User: The target is a YraN family protein from Changpingibacter yushuensis, possibly just one domain of it, and the binder is an antibody Fv.

Target sequence: MTSKLDHIPAFPVNGSTHEIGAWGESLACKHLEARGFLILDRNWRTRYGELDVVAWSEPDATLIAVEVKTRREGGQVPAVLAISRQKVSRLRSMLGQWLAVHEVRSSALRVDLVAVTVNDAAGWYLEHIEAIA

Starting heavy and light chains: VH: QVQLVQSGAEVKKPGSSVKVSCKASGYTVTDPTINWVRQAPGQGLEWMGRVYLDDGSTDYAEKFKKRVTITADKSTSTAYMELSSLRSEDTAVYYCARDNSALGVPVYWGQGTLVTVSS VL: EIVLTQSPDFQSVTPKEKVTITCSANSAIRKIYWYQQKPDQSPKLWVHGTSTLMSGVPSRFSGSGSGTDFTLTINSLEAEDAATYYCHHISDSSSTFGGGTKVEIK

Folding the sequences together gives this model.
């Protein structure tokens, strides 16, 4: 298992907040795939919100909503404190809706957080916090 | 990671049989469903059948069901496809492919096995 | 027994132009899947559930359709999109691929 990945998209050095967020999601997906997850969907939207990444864990038949947070180094808030309990509850509910709409068979639902931190030299650090709900 | 490794290419005479193996490996513990799909040179994909490794049950395409036998060895995570009474039109690449459990369709594919049937 | 008919069999398309691939079933089905295959490679699942793109599939791809008629669209063809595309349907006892559509860059 590696957190350093081949074929990582180039960091958008002068990118907008949107471009940096999209880069972070792509990196998160590469990380998830390297760890054996299958990515089933991205940026799935309803009138109630958006699921950043929907992933599948084959060994335990678990469907996972992965929230991706990308930030520049120097932030004071730990990744887990950057997501509210209300947000986590909403993500879990939306994952259930995703499951029903796509008619996927699942033994369990889960919410994970992937926090990507980028430093001034365009280096990065990734934390994957499993099962925050 | 899920990996499927198939046995090597074969050259066969008309009227004989071929048995291709497909070993599933990696760190998944889910009993897989293994499909067999063939592709003749320059042609499309043809589904031949599948085996469920949990109980060994099978589904076969009508076109092949009289000539194909798909089996599984759960202890080695290996599926086999045997095609009998070979003809020249059976020359093709034979793929095994594992279903993703959530989607129920092939996602993980072997490298393919070329079977050439010629006199 | 579902039969899937793809059209066209072959397209040669100018870069940046739109590509439309159709898949027609002989009776109504709930959803289809699309696979991409490049020469000498195994097929890759490209679209699931009629319209949901797999990871790594560019957003220029879209899938749509219902009933008997389904479409895969590339809204601005890129060189790396040259491949053969297959629609696919499954049932409890069988599985069926369309005949394939080969897309080339003109």

Where is the site?

Reply: It spans the target's strand residues Leu38 to Asp41, Trp56 and Leu63, helical residues Glu33, Glu58, Trp98, Leu99 and His102, and a loop from Glu103 to Ser106. Numbering runs sequentially along each chain, without an antibody numbering scheme. All structures and outcomes here are computed, and none is measured. Each variant is compared with the incumbent, the best design so far.

User: What does light Ser55 to Asp do?

Reply: The predicted effect is negative. In CDR-L2, Ser55 hydrogen bonds to target Glu33 and rests against Ile39. Asp keeps the Ile39 contact and gains a salt bridge to target Arg42, but puts a negative charge beside Glu33. Trading a hydrogen bond for repulsion probably outweighs the gain, and Ser stays.

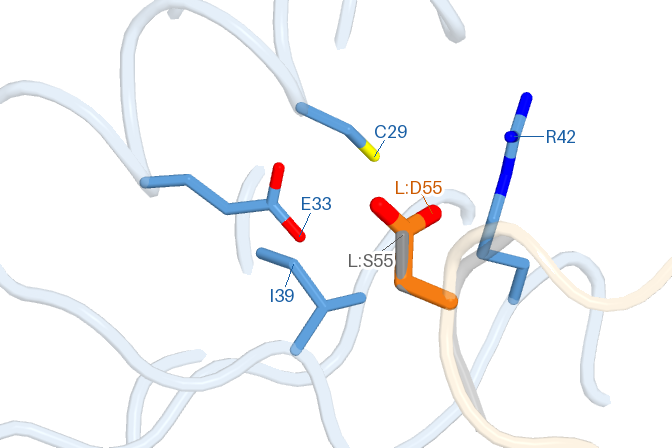
Light Ser55 to Asp near target Glu33, Ile39 and Arg42, with the old side chain gray, the new one orange and target residues blue. Here and below, any dashes link polar atoms that lie close in one sampled model; the description keeps to bonds found in a majority of the models.

User: What about heavy Asn100 to Ser, heavy Leu103 to Gly and light Met54 to Leu together?

Reply: This variant scores far below the incumbent. Originally, heavy Asn100 hydrogen bonds to target Glu58, both it and light Met54 contact target Leu38, and heavy Leu103 lies against target Leu40. The variant has no reliable predicted placement. Gly removes a hydrophobic side chain from CDR-H3, a plausible cost, but the three substitutions cannot be separated here.

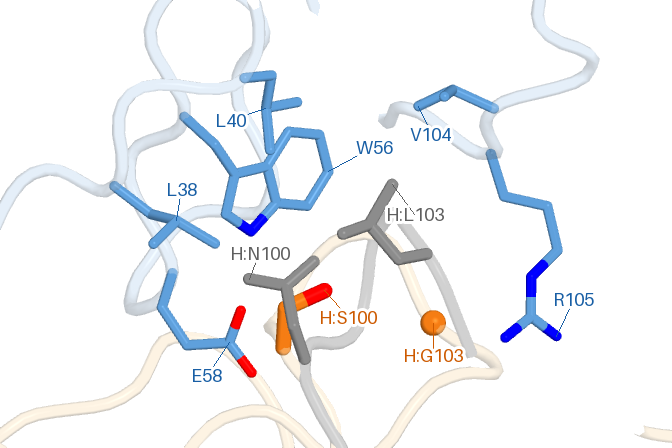
Heavy Asn100 to Ser and Leu103 to Gly, overlaid on the earlier pose, with target Leu38, Leu40, Trp56 and Glu58.

User: And light Lys31 to Ser?

Reply: The predicted effect is neutral, so Lys stays. This CDR-L1 lysine only grazes target His102 and Glu103, whereas Ser hydrogen bonds to Glu103. Heavy Ala102 also gains a backbone hydrogen bond with target Arg105, while light Thr52 loses its bond to target His102. The gains and loss may cancel.

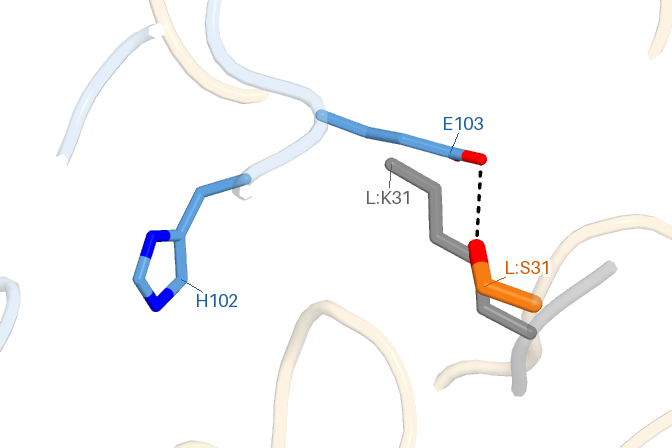
Light Lys31 to Ser beside target His102 and Glu103.

User: How does heavy Leu103 to Val fare?

Reply: Its predicted effect is strongly negative. Leu103 makes a hydrophobic contact with target Leu40, and with Val the complex cannot be modelled with confidence. Val is also hydrophobic, but it is shorter and branches nearer the backbone, so reach and shape seem to matter. Losing Leu103 could also be enough to explain the earlier variant containing Gly.

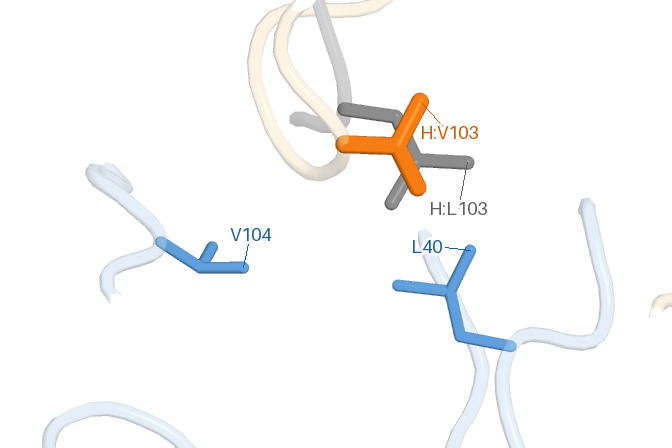
Heavy Leu103 to Val with target Leu40 and Val104.

User: What happens with light Arg30 to Lys?

Reply: It scores level with the incumbent and is not adopted. Arg30, in CDR-L1, forms a salt bridge with target Glu103. Lys keeps the charge but makes no lasting target contact, which suggests that this bridge contributes little.

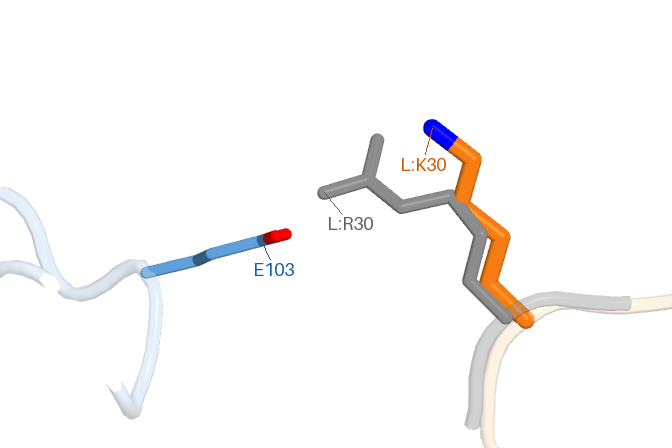
Light Arg30 to Lys near target Glu103.

User: And heavy Asn100 to Ser by itself?

Reply: The score is essentially unchanged. Asn contacts target Leu38 and hydrogen bonds to Glu58, while the smaller Ser only brushes those two and Trp56. Heavy Arg98 and Ser101 also engage Glu58, perhaps making a third partner dispensable. Asn stays, and this substitution alone does not account for the earlier drop.

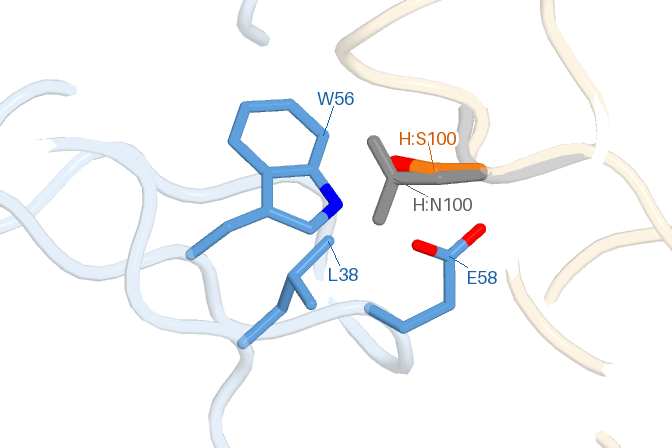
Heavy Asn100 to Ser among target Leu38, Trp56 and Glu58.

User: What comes of heavy Thr30 to Tyr, heavy Tyr108 to Met and light Thr52 to Gln?

Reply: Together they have a neutral predicted effect, and none is kept. Heavy Thr30 hardly reaches target Glu58, whereas the larger Tyr lies against Ala61 and Arg105. Heavy Thr28 and Val29 also gain contacts with target Pro59. Meanwhile, heavy Met108 loses Tyr's faint contact with target Leu38. Light Thr52 sits against target Asp41 and hydrogen bonds to His102, but Gln only skims Leu40 and Asp41. Heavy-chain gains may be masking a light-chain loss.

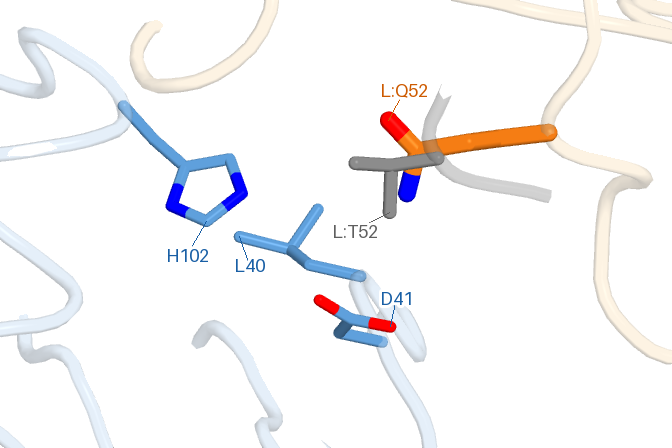
Light Thr52 to Gln with target Leu40, Asp41 and His102.

User: How about heavy Tyr27 to Glu, heavy Leu103 to Asp and light Thr52 to His?

Reply: The variant falls far below the incumbent. Beforehand, heavy Tyr27 grazes target Arg35, Gly36 and Pro59, heavy Leu103 meets Leu40, and light Thr52 meets Asp41 and His102. Afterwards, the binder's position is too uncertain to assign contacts. A carboxylate should suit the hydrophobic Leu40 poorly, consistent with the sensitivity seen with Val, though the other substitutions may contribute.

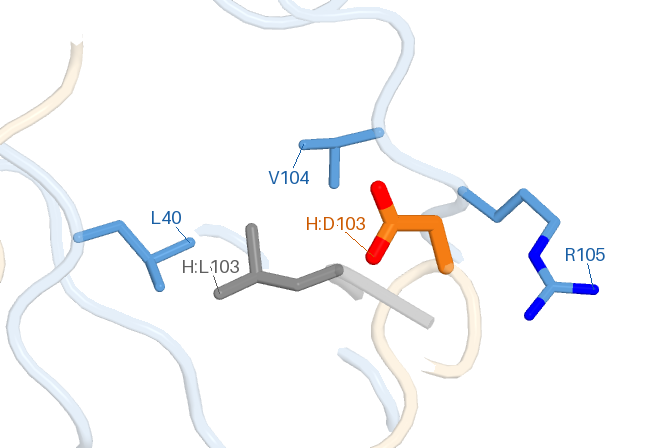
Heavy Leu103 to Asp, overlaid on the earlier pose, with target Leu40, Val104 and Arg105.

User: What does heavy Ala102 to Leu do?

Reply: The predicted effect is positive, and this variant becomes the incumbent. In CDR-H3, Ala contacts only target Trp56, while Leu reaches Trp56, Trp98 and Val104. Covering more of this hydrophobic patch is the likely benefit. Elsewhere, heavy Thr28 and Val29 gain contacts with target Pro59, light Lys31 hydrogen bonds to the backbone of target His102, and heavy Asn100 loses its contact with target Leu38.

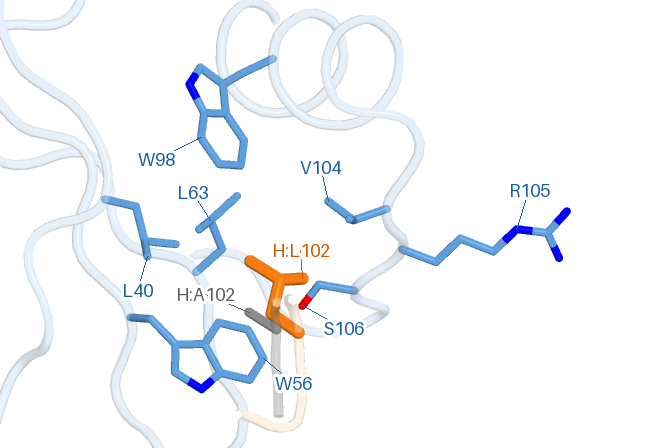
Heavy Ala102 to Leu among target Leu40, Trp56, Trp98 and Val104.

User: With Leu102 in place, what about heavy Asn100 to Val?

Reply: It scores about the same as the incumbent, so Asn remains. Val gives up the hydrogen bond to target Glu58 and instead nestles against Leu38 and Trp56. Heavy Thr28 and Val29 lose contacts with target Pro59 and Asp60. Together with the Ser result, this suggests that the position accepts modest side chains, polar or not.

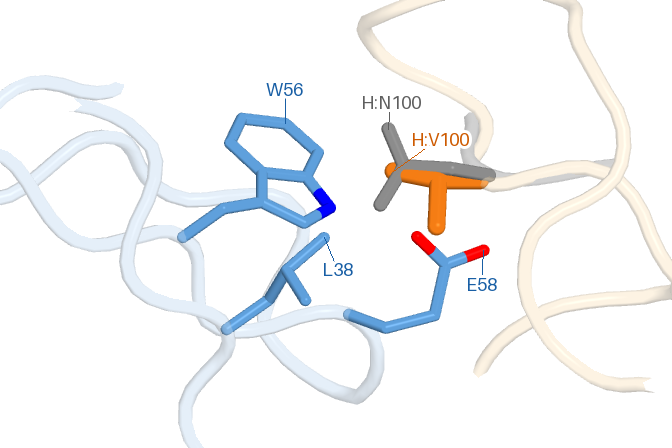
Heavy Asn100 to Val with target Leu38, Trp56 and Glu58.

User: And heavy Pro32 to Tyr?

Reply: Here the predicted effect is large and negative. Pro32, in CDR-H1, has no persistent target contact, yet the Tyr variant yields no dependable docking arrangement. The contacts do not explain this. Proline may hold the loop in shape, or the bulky ring may crowd its neighbours.

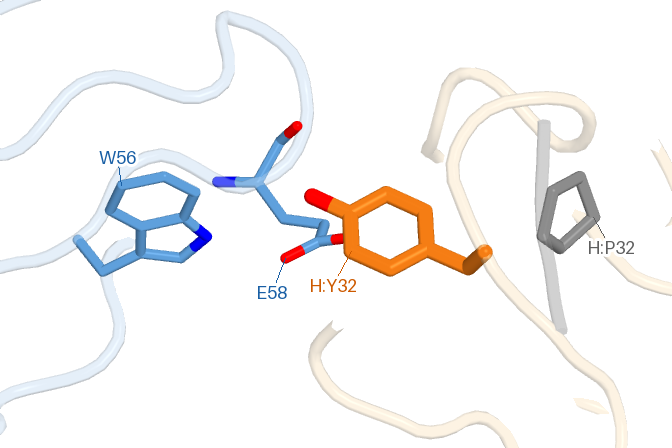
Heavy Pro32 to Tyr, overlaid on the earlier pose, with target Trp56 and Glu58.

User: How does heavy Asp55 to Ser compare?

Reply: It scores above the incumbent and is carried forward with Leu102. Neither residue at this CDR-H2 position makes steady contact with the target, and heavy Thr28 and Val29 even lose contacts with target Pro59 and Asp60. Removing a negative charge might help near an acidic site, but the contacts offer no explanation.

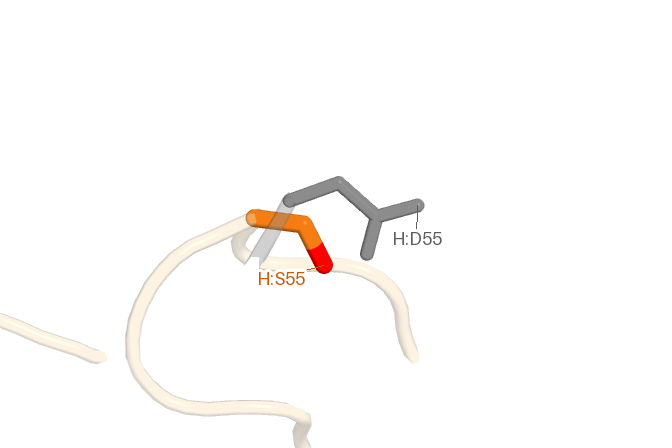
Heavy Asp55 to Ser, with no target residue close enough to draw.

User: What about its neighbour, heavy Asp54 to Asn?

Reply: The predicted effect is negligible, and Asp stays. Neither side chain engages the target consistently. This substitution also removes a negative charge, so reducing the acidity of CDR-H2 is not a general route to improvement.

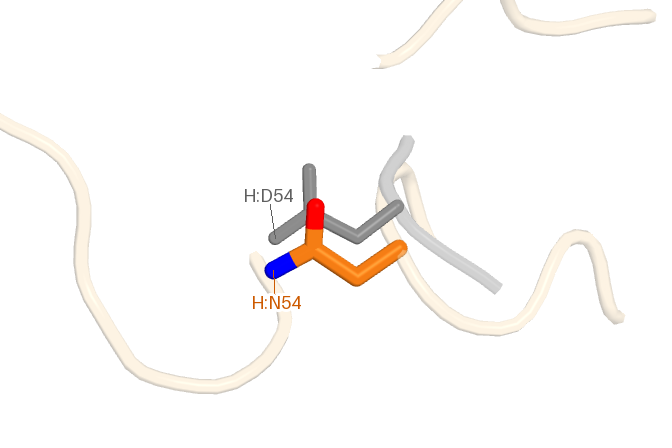
Heavy Asp54 to Asn, with no target residue within drawing range.

User: What happens with light Thr52 to Asn?

Reply: It scores far below the incumbent. Thr contacts target Asp41 and hydrogen bonds to His102, while Asn merely rests against His102. Light His48 also loses its contact with target Trp98, although heavy Thr28 and Val29 gain contacts with target Pro59 and Ala61.

The hydrogen bond alone is an unlikely explanation, since the light Ser31 variant loses it at no net cost. A wider disturbance involving His48 is plausible. Gln here is tolerated, but only tested alongside other substitutions. Thr stays.

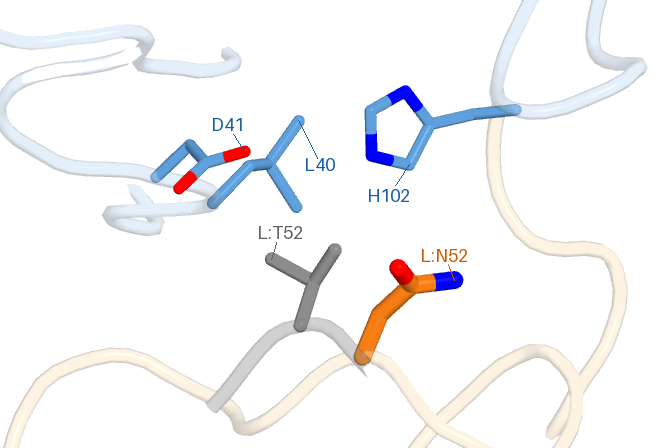
Light Thr52 to Asn beside target Leu40, Asp41 and His102.

User: And heavy Thr30 to Pro, heavy Gly104 to Lys and light Leu53 to Lys together?

Reply: Their predicted effect is positive, and all three enter the incumbent. Neither heavy position has steady target contact before or after, and light position 53 only brushes target Leu40 as either residue. Pro might stiffen CDR-H1, and the lysines might complement the site's acidic residues. The contacts confirm neither idea, and no single substitution can take the credit.

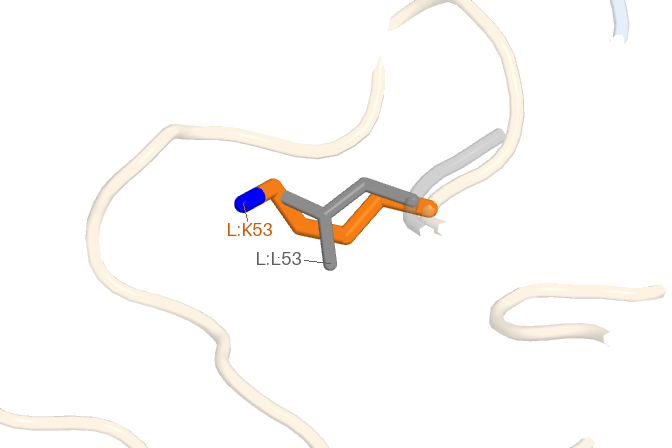
Light Leu53 to Lys, with no target residue near enough to show.

User: What does heavy Tyr52 to Asn do?

Reply: It scores on a par with the incumbent, which stays. Neither residue at this CDR-H2 position holds a target contact, so the aromatic ring appears to add little to the modelled interface.

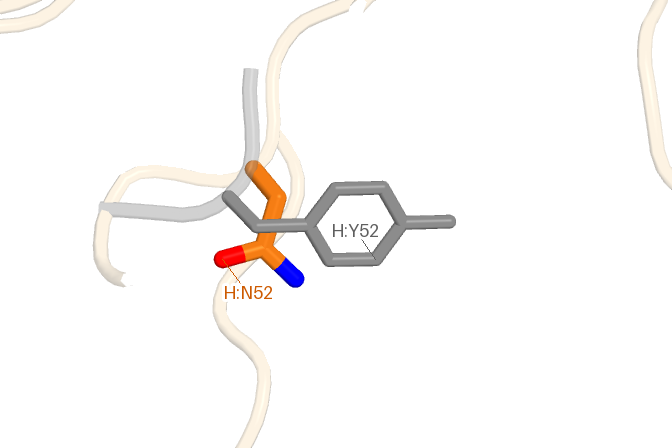
Heavy Tyr52 to Asn, with no target residue close enough to draw.

User: Which design is best overall, and what does this target want from a binder?

Reply: The best combines heavy Thr30 to Pro, Asp55 to Ser, Ala102 to Leu and Gly104 to Lys with light Leu53 to Lys. It scores far above the starting design, with a confidently predicted interface.

Final sequences: VH: QVQLVQSGAEVKKPGSSVKVSCKASGYTVPDPTINWVRQAPGQGLEWMGRVYLDSGSTDYAEKFKKRVTITADKSTSTAYMELSSLRSEDTAVYYCARDNSLLKVPVYWGQGTLVTVSS VL: EIVLTQSPDFQSVTPKEKVTITCSANSAIRKIYWYQQKPDQSPKLWVHGTSTKMSGVPSRFSGSGSGTDFTLTINSLEAEDAATYYCHHISDSSSTFGGGTKVEIK

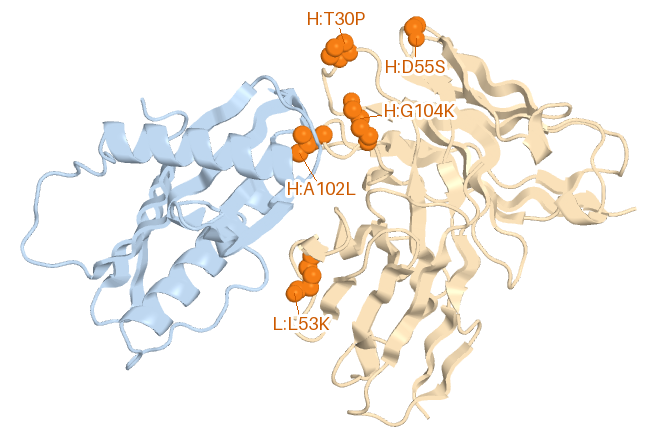
The final complex, with the target pale blue, the binder pale orange and side chains that differ from the start as orange spheres.

The predictions favor two leucines in CDR-H3: heavy Leu102 against target Trp56, Trp98 and Val104, and heavy Leu103 against target Leu40. Beside them, heavy Arg98 and Ser101 supply a salt bridge and hydrogen bonds to target Glu58, though neither is tested by substitution.

On the light chain, they favor small hydroxyl side chains, with Thr52 at target Asp41 and His102, and Ser55 at target Glu33. Light His48 meets target Trp98 and the Leu40 backbone, and light Met54 covers target Leu38, but neither is tested alone. Heavy position 100 and light positions 30 and 31 tolerate the alternatives tried.

Away from direct contact, the predictions favor heavy Ser55 and, as a group, heavy Pro30, heavy Lys104 and light Lys53. They disfavor shortening heavy Leu103, replacing heavy Pro32 with Tyr, putting Asn at light position 52, and placing an acidic side chain beside target Glu33.